User: What does the starting design look like, and how does it sit on the target?

Target: MLYAAIESKQDLPGKKILESFEIKFPEALYATWTLKNNTIWEASFLWEKKEHTALFSSGGQWIETHSYLPLGTVPMVVQKKFNKDYPRNQVKHIFILRKPEGVFYEFLIRLGNKQYKVRYNSNGEMKEQLFV

Starting design: VH: EVQLVESGGGLVQPGGSLRLSCAASGFDFYGNIMHWVRQAPGKGLEWVASILLKRGVTSYADSVKGRFTISADTSKNTAYLQMNSLRAEDTAVYYCARYSLDFDSGKPGAIDYWGQGTLVTVSS VL: DIQMTQSPSSLSASVGDRVTITCRASQSIRNYLAWYQQKPGKAPKLLIYSATSLQSGVPSRFSGSRSGTDFTLTISSLQPEDFATYYCQQDKGLPVTFGQGTKVEIK

The predicted pose of the binder on its target:
């Protein structure tokens, strides 16, 4: 796959969203924007030396941030529940999902030849399992 | 083992063009940032350009904007620097360098591997 | 842009000496600083990342420290293979910037 250098030409959200982004994620690097569902903007960016994605409403409100977590850094209650639910798994990546209402932890796992994302709240309750 | 091998340097007249290549092996090329850093004879290190490979996002030093283009071909694990409108002050050894993005270990990213460099001489 | 001011520009030292090189950032860069060693005709080599963390395979005589915007690379007992030029590099933002370098020469 060939990536041509594209320095400046991306569809960008309006000024209100860009200002909200700058306030929330000061000095973010390598930001790119995608319009989702005609009303929600997604930023992908490097911030504090980690990759993030964040969603913003058309009015500039922050909706959520999705970030990589280092392996082995989820709360122990979540890790124990995950290990019980998926005892012989191959964890590819772990993520943290931050929303105004709270924090969730996601495991990207391989079971056989299939991939799943499984999401837990901070108490270790599984909230979602999605085939990926 | 990580390897970065630059090529494409040479002698060129002012206003000319060159394309540098950086062949990478021994790591997940797609998951990293690649940099070009140059060093004029007897001088220090100067960052030139970067590309975040996963998203194709580029950045350039002011001294080269509009003249140089960084790109990559992930099927060949190779980064490129197209240099146009070359000037005498572009004379340097050009290094490609890997900025590691290791999401799983918690280790912060850093420029941790450099190629051997390729010499570009711009002279009439 | 973040300027990195490195000192001294050169120094002469003997094997066994303690060597200290200083780098000052023009603004806060937290601990986002790296140190590199470069020998003549060779590419730079990472020594220290995150201001104080020793890169794998680098001898323990190398150490880094931070006080505010002042950063120090220390070689506790200089060895013959340590005669080289050393660069600091801020790793906080773009453009990426380096110090001007410090040449360490044999006395």
């Amino acid at each position: 796959m060939l990536y041509a250098a594209i320095e400046s030409k991306q569809d960008l959200p309006g000024k209100k969203i860009l200002e909200s982004f700058e306030i929330k994620f000061p000095e973010a690097l390598y930001a790119t924007w995608t319009l989702k569902n005609n009303t929600i903007w997604e930023a992908s960016f490097l911030w504090e030396k980690k990759e993030h994605t964040a969603l913003f409403s058309s009015g500039g409100q922050w909706i959520e941030t999705h970030s990589y977590l280092p392996l082995g850094t989820v709360p122990m209650v979540v890790q124990k529940k995950f290990n019980k639910d998926y005892p012989r798994n191959q964890v590819k990546h772990i993520f943290i999902l931050r929303k105004p209402e709270g924090v969730f932890y996601e495991f990207l796992i391989r079971l056989g030849n299939k991939q799943y994302k499984v999401r837990y709240n901070s108490n270790g309750e599984m909230k979602e399992q999605l085939f990926v | 083992e990580v390897q970065l091998v630059e090529s494409g340097g040479g002698l060129v007249q002012p206003g000319g063009s060159l394309r540098l290549s950086c062949a990478a092996s021994g790591f997940d090329f797609y998951g990293n940032i690649m940099h070009w850093v140059r060093q004029a004879p007897g001088k220090g290190l100067e960052w030139v350009a970067s590309i975040l490979l996963k998203r194709g996002v580029t950045s350039y030093a002011d001294s080269v904007k509009g003249r140089f283009t960084i790109s990559a071909d992930t099927s060949k694990n190779t980064a490129y620097l197209q240099m146009n409108s070359l000037r005498a002050e572009d004379t340097a050894v050009y290094y490609c360098a890997r900025y590691s993005l290791d999401f799983d270990s918690g280790k912060p990213g850093a420029i941790d591997y450099w190629g051997q460099g390729t010499l570009v001489t711009v002279s009439s | 842009d973040i300027q990195m001011t490195q000192s001294p520009s050169s120094l002469s030292a003997s094997v066994g000496d303690r060597v200290t090189i200083t780098c000052r950032a023009s603004q806060s860069i937290r601990n986002y600083l790296a140190w590199y060693q470069q020998k003549p005709g060779k590419a730079p080599k990472l020594l220290i990342y995150s201001a104080t963390s020793l890169q794998s395979g680098v001898p323990s005589r190398f150490s880094g420290s931070r006080s505010g915007t002042d950063f120090t690379l220390t070689i506790s007992s200089l060895q013959p293979e340590d005669f080289a030029t050393y660069y600091c590099q801020q790793d906080k933002g773009l453009p990426v910037t380096f110090g001007q370098g410090t040449k360490v020469e044999i006395k």

Advisor: It is an antibody Fv against a Cellulophaga protein with a putative beta-lactamase-inhibitor-like, PepSY-like domain. Residues are numbered sequentially along each chain. Every structure and binding verdict here is computed, not measured.

VH Ile33, Ser50, Leu52 and Val57 surround target Tyr30, along with VL Leu94. VH Arg55 hydrogen-bonds to target Thr32 and the backbones of Tyr30 and Ser44, and forms a salt bridge with Glu51. CDR-H3 reaches target Tyr68, Leu71 and His93, while the VH framework meets the target's N-terminus. VL Arg30, Asp91 and Lys92 pair with target Glu48, Lys49 and Glu27, respectively.

User: Does VH Thr58→Met with VL Asp91→Tyr help or hurt?

Advisor: It is predicted to hurt badly. In the baseline, VH Thr58 packs against target Ala5 and VL Asp91 pairs with target Lys49. The mutant has no reliable pose. Losing that charge pair may matter, but either swap could be responsible.

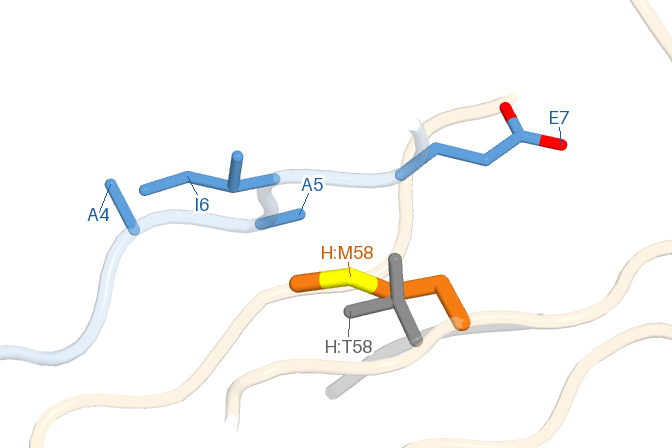
VH Thr58→Met overlaid on the baseline pose near target Ala5 and Ile6, with the old side chain gray, the new one orange and target residues blue. Here and below, any dashes link polar atoms that lie close in one sampled model; the description keeps to bonds found in a majority of the models.

User: What do VH Tyr30→Arg and Arg55→Phe do to binding?

Advisor: They weaken predicted binding. VH position 30 loses its packing against target Tyr3. VH Phe55 lies against target Ser44, Phe45 and Glu51, but cannot supply arginine's hydrogen bonds or salt bridge. Both losses could contribute.

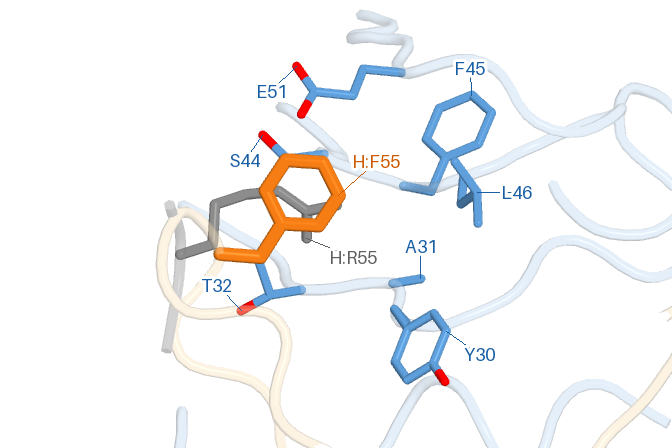
VH Arg55→Phe with target Tyr30, Thr32, Ser44, Phe45 and Glu51.

User: Does VH Tyr99→Glu give better affinity than the baseline?

Advisor: No, poorer predicted affinity. The tyrosine only grazes target Lys49, and glutamate forms a salt bridge with it. However, hydrogen bonds from the VH Gly109 backbone to target Lys49 and from VH Lys54 to target Tyr68 disappear. The new pair may cost more than it adds.

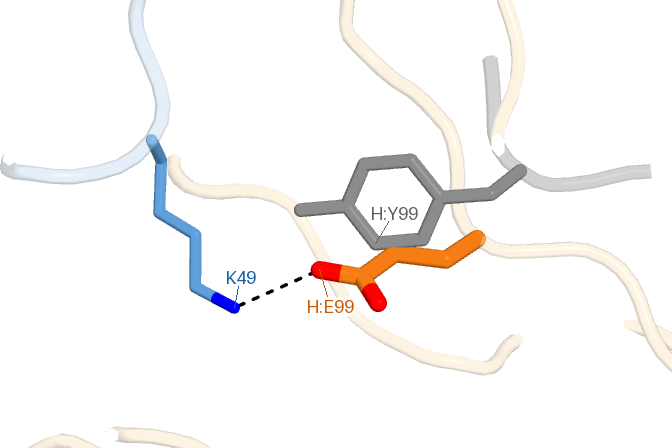
VH Tyr99→Glu beside target Lys49.

User: Which direction does binding move with VH Leu52→Met?

Advisor: Sharply downward, in the prediction. The leucine packs against target Tyr30, and this swap alone leaves no dependable pose. Methionine is also hydrophobic, so leucine's branched shape probably matters.

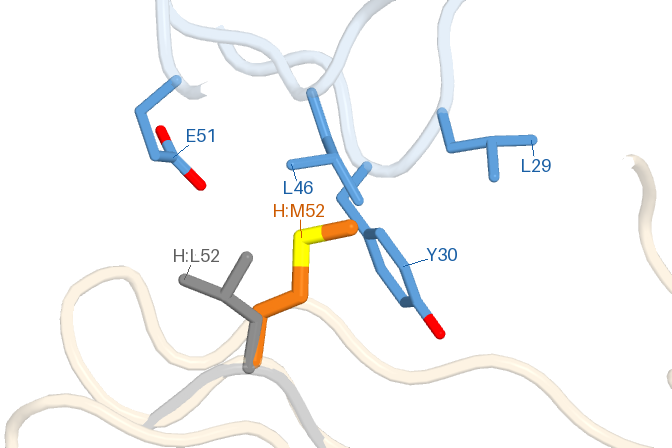
VH Leu52→Met overlaid on the baseline pose near target Leu29, Tyr30 and Leu46.

User: What's the likely effect of VH Ile33→Val, Arg55→Tyr and Asp104→Arg?

Advisor: Likely a large loss in modelled binding, with no trustworthy pose. The swaps shorten a side chain touching target Tyr30, remove the VH Arg55 network, and reverse the charge of a residue bonded to target Leu71 and His93. Their effects can't be separated.

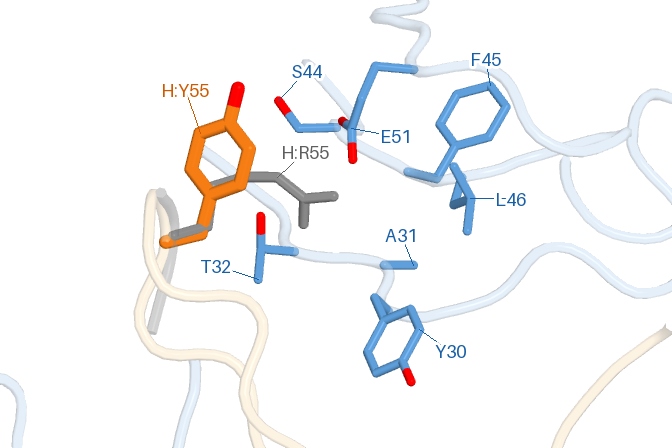
VH Arg55→Tyr overlaid on the baseline pose near target Thr32, Ser44 and Glu51.

User: Do VH Ser100→Glu and Phe103→Tyr help or hurt?

Advisor: They help, by prediction, and this mutant becomes the baseline. VH Tyr103 keeps the ring's packing against target Glu51 and Tyr68, while VH position 100 makes no lasting contact before or after. Elsewhere, VH Asp73 now touches target Leu2. These contacts don't reveal which swap helps.

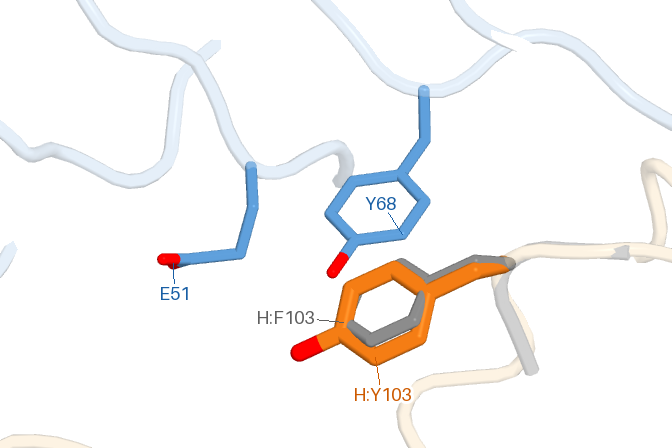
VH Phe103→Tyr with target Glu51 and Tyr68.

User: What do VH Gly56→Asp and Tyr99→Phe do to binding?

Advisor: Nothing notable; predicted binding holds steady, and the baseline stays. VH Phe99 packs more closely against target Lys49, but VH position 56 stops brushing target Tyr3 and Ile6. VH Ala72 also loses a backbone hydrogen bond to target Tyr3, and VH Asp73 leaves target Leu2. Gains and losses may cancel.

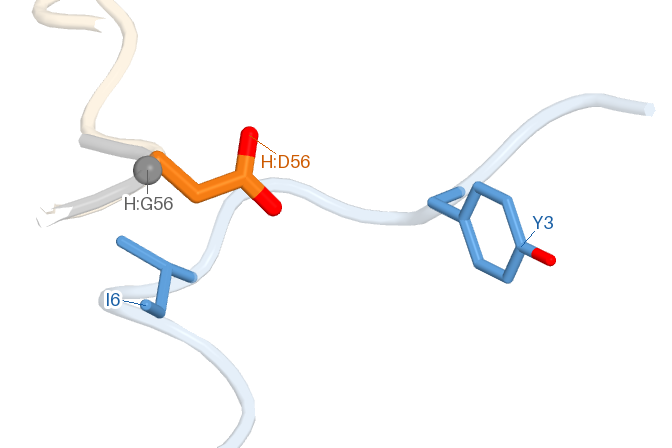
VH Gly56→Asp near target Tyr3 and Ile6.

User: Do VH Gly56→Ser, Val57→Pro and Tyr103→Ile improve affinity over the baseline?

Advisor: No, predicted affinity is far poorer, and the pose is uncertain. VH Val57 normally rests on target Tyr30 and Thr32, and proline might distort its loop. Isoleucine also removes the ring against target Glu51 and Tyr68. No swap can be singled out.

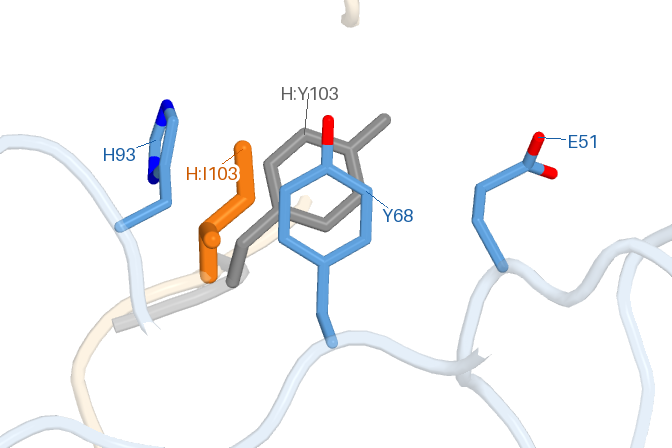
VH Tyr103→Ile overlaid on the baseline pose near target Glu51, Tyr68 and His93.

User: Which way does binding move with VH Asp104→Met plus VL Arg30→Lys and Asp91→Tyr?

Advisor: Steeply downward, as modelled, with no convincing pose. The original residues bond to target His93, Glu48 and Lys49, respectively. Lysine keeps its position's positive charge, but both aspartates give way to neutral side chains, which may be the greater cost.

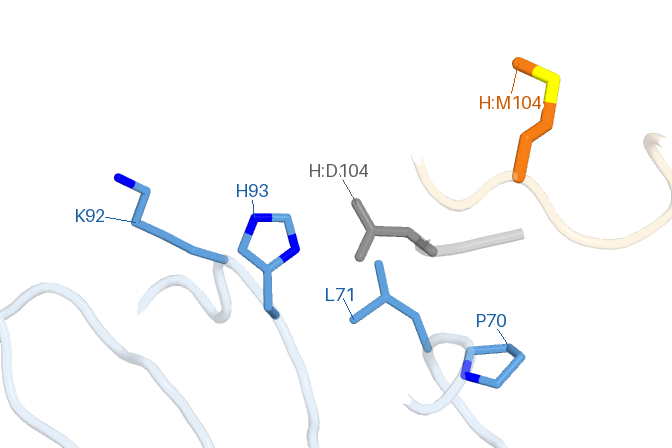
VH Asp104→Met overlaid on the baseline pose near target Leu71 and His93.

User: What's the likely effect of VH Tyr99→His with VL Tyr32→Leu?

Advisor: A large loss in binding is expected, and the mutant cannot be placed reliably. Both tyrosines flank target Lys49, the VL one more closely. Aromatic rings can cradle a lysine's long side chain, and these smaller replacements may do so less well.

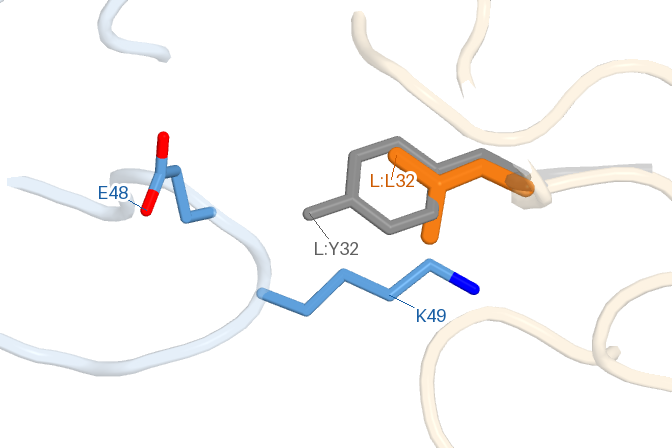
VL Tyr32→Leu overlaid on the baseline pose near target Glu48 and Lys49.

User: Do VH Met34→Ile and Ser105→Gly with VL Gly93→Arg help or hurt?

Advisor: They help predicted binding, and all three join the baseline. VL Gly93 only skims target Leu29, whereas arginine forms a salt bridge with target Glu27. VH position 34 stays off the target, and VH Gly105 lightly touches target Lys50 and Pro70. VH Asp102 gains a salt bridge to target Lys50, and VH Tyr103 a hydrogen bond to target Glu51. The charge pairs plausibly help, though the credit belongs to the set.

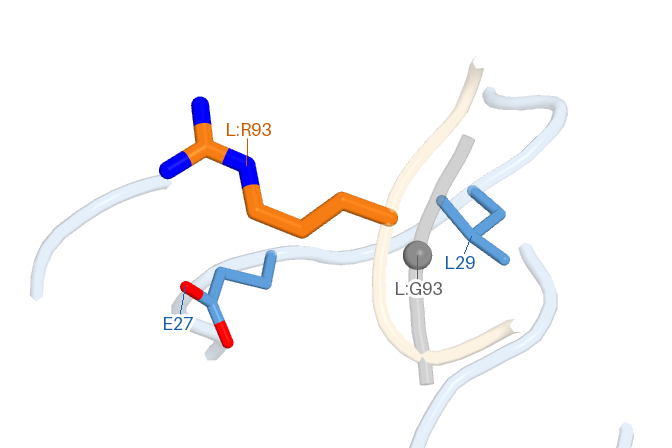
VL Gly93→Arg with target Glu27 and Leu29.

User: What do VH Ile33→Arg and Thr58→Ser do to binding?

Advisor: They greatly weaken predicted binding, leaving no credible pose. VH Thr58 now only grazes target Ile6, while VH Ile33 packs against target Tyr30. A long, charged side chain in that hydrophobic cluster is the likelier problem, though it isn't tried alone.

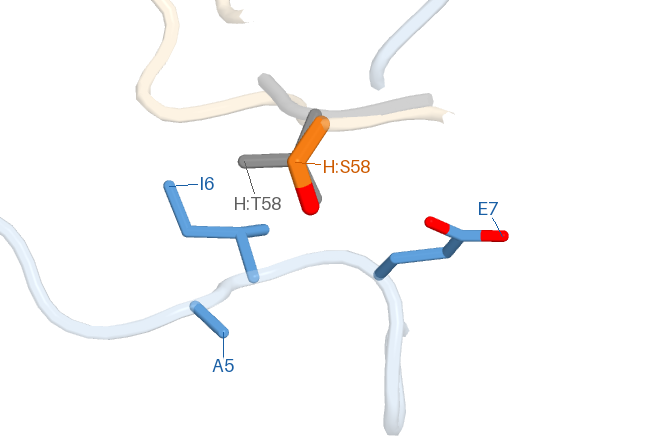
VH Thr58→Ser overlaid on the baseline pose near target Ala5, Ile6 and Glu7.

User: Does VH Arg55→Trp give better affinity than the baseline?

Advisor: No, far poorer computed affinity. Tryptophan spreads across the same site, adding target Phe45 and Leu46, but loses arginine's polar bonds. VH Ser50 and Leu52 also lose their hold on target Tyr30, and VH Asp104 its backbone bond to target Leu71. Extra packing and a new salt bridge from VH Lys54 to target Glu51 apparently can't compensate.

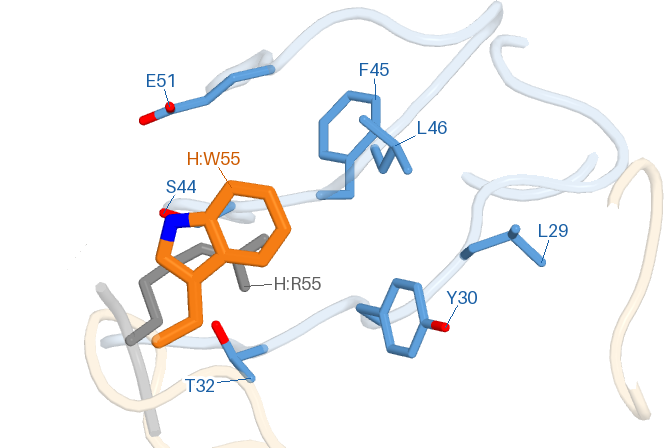
VH Arg55→Trp with target Tyr30, Thr32, Ser44, Phe45, Leu46 and Glu51.

User: Which direction does binding move with VH Gly31→Asp?

Advisor: Upward, in the prediction, so the swap is kept. Neither residue makes a lasting target contact, and VH Tyr103 loses its hydrogen bond to target Glu51. The contacts don't explain this gain.

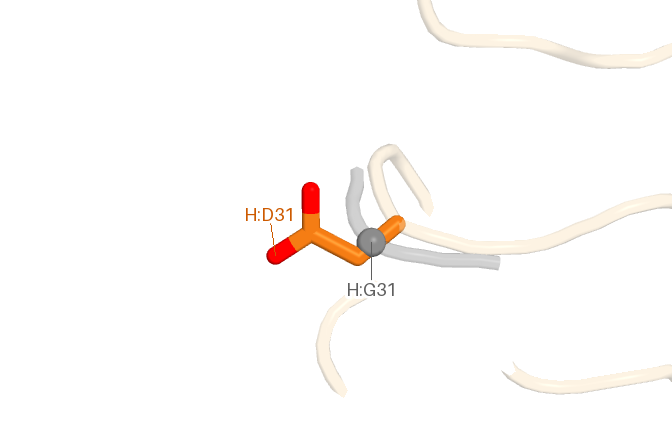
VH Gly31→Asp, with no target residue near enough to draw.

User: What's the likely effect of VL Arg30→Tyr, Tyr32→Phe and Lys92→Asp?

Advisor: Likely a large drop in predicted binding, with a different pose. These positions leave target Glu48, Lys49 and Glu27 for target Lys92, His93 and Arg110. Removing two positive charges and adding a negative one probably spoils the match to the original glutamates.

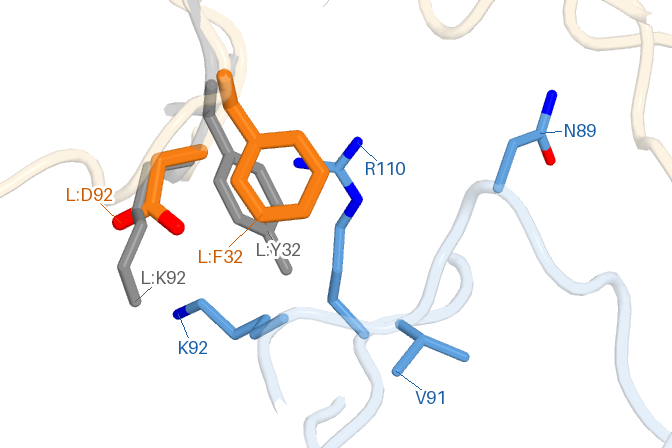
VL Tyr32→Phe and Lys92→Asp near target Lys92 and Arg110, with the baseline overlaid on the mutant's pose.

User: Do VH Leu52→Ile, Gly56→Phe and Gly109→Arg help or hurt?

Advisor: They are predicted to hurt badly. VH Ile52 still touches target Tyr30, and VH Phe56 packs against target Tyr3. VH Arg109 keeps the backbone bond to target Lys49 but brings positive charge near target Lys50, which loses its bonds to VH Asp102. Repulsion is a plausible cause, though not an isolated one.

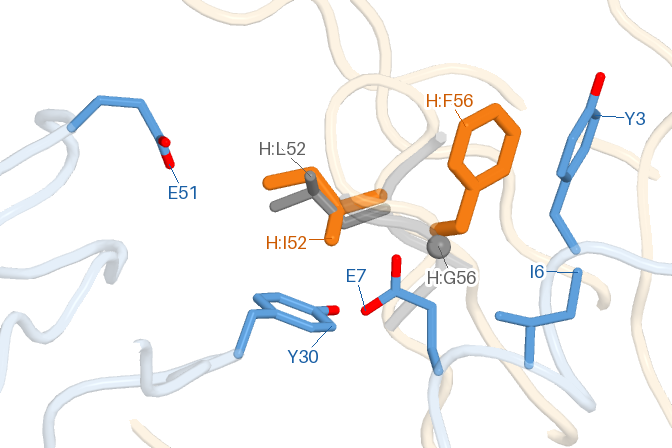
VH Gly56→Phe and Leu52→Ile with target Tyr3, Ile6 and Tyr30.

User: Which design comes out best?

Advisor: The one carrying VH Gly31→Asp, Met34→Ile, Ser100→Glu, Phe103→Tyr and Ser105→Gly, plus VL Gly93→Arg. It is predicted to bind far better than the start, with a confidently modelled interface.

Final design: VH: EVQLVESGGGLVQPGGSLRLSCAASGFDFYDNIIHWVRQAPGKGLEWVASILLKRGVTSYADSVKGRFTISADTSKNTAYLQMNSLRAEDTAVYYCARYELDYDGGKPGAIDYWGQGTLVTVSS VL: DIQMTQSPSSLSASVGDRVTITCRASQSIRNYLAWYQQKPGKAPKLLIYSATSLQSGVPSRFSGSRSGTDFTLTISSLQPEDFATYYCQQDKRLPVTFGQGTKVEIK

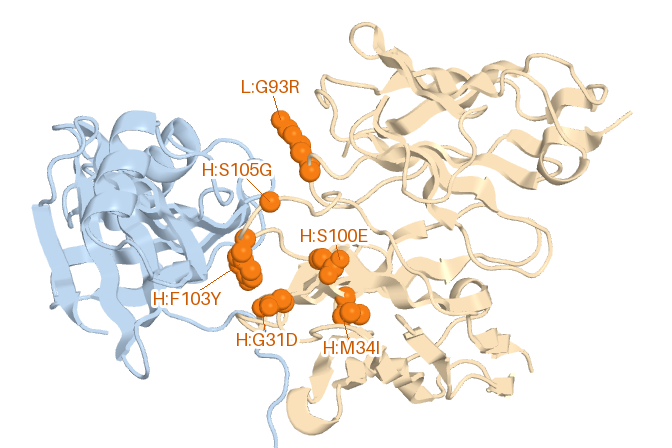
The final complex, with the target pale blue, the binder pale orange and the changed side chains as orange spheres.

User: What does this target want from a binder?

Advisor: The predictions favor branched hydrophobic side chains around target Tyr30, at VH Ile33, Leu52 and Val57 and VL Leu94, with a hydrogen bond from VH Ser50. They favor arginine at VH 55 for target Thr32, Ser44 and Glu51, and aromatic rings at VH 103 against target Tyr68 and VL 32 against target Lys49.

They also favor matched charges: VL Lys92 and Arg93 for target Glu27, VL Arg30 for target Glu48, VL Asp91 for target Lys49, and VH Asp102 for target Lys50. VH Asp104 holds target Leu71 and His93.

The clearest things to avoid, each tried alone, are tryptophan at VH 55, methionine at VH 52 and glutamate at VH 99. Combined swaps also caution against removing the VL charges or adding positive charge near target Lys50.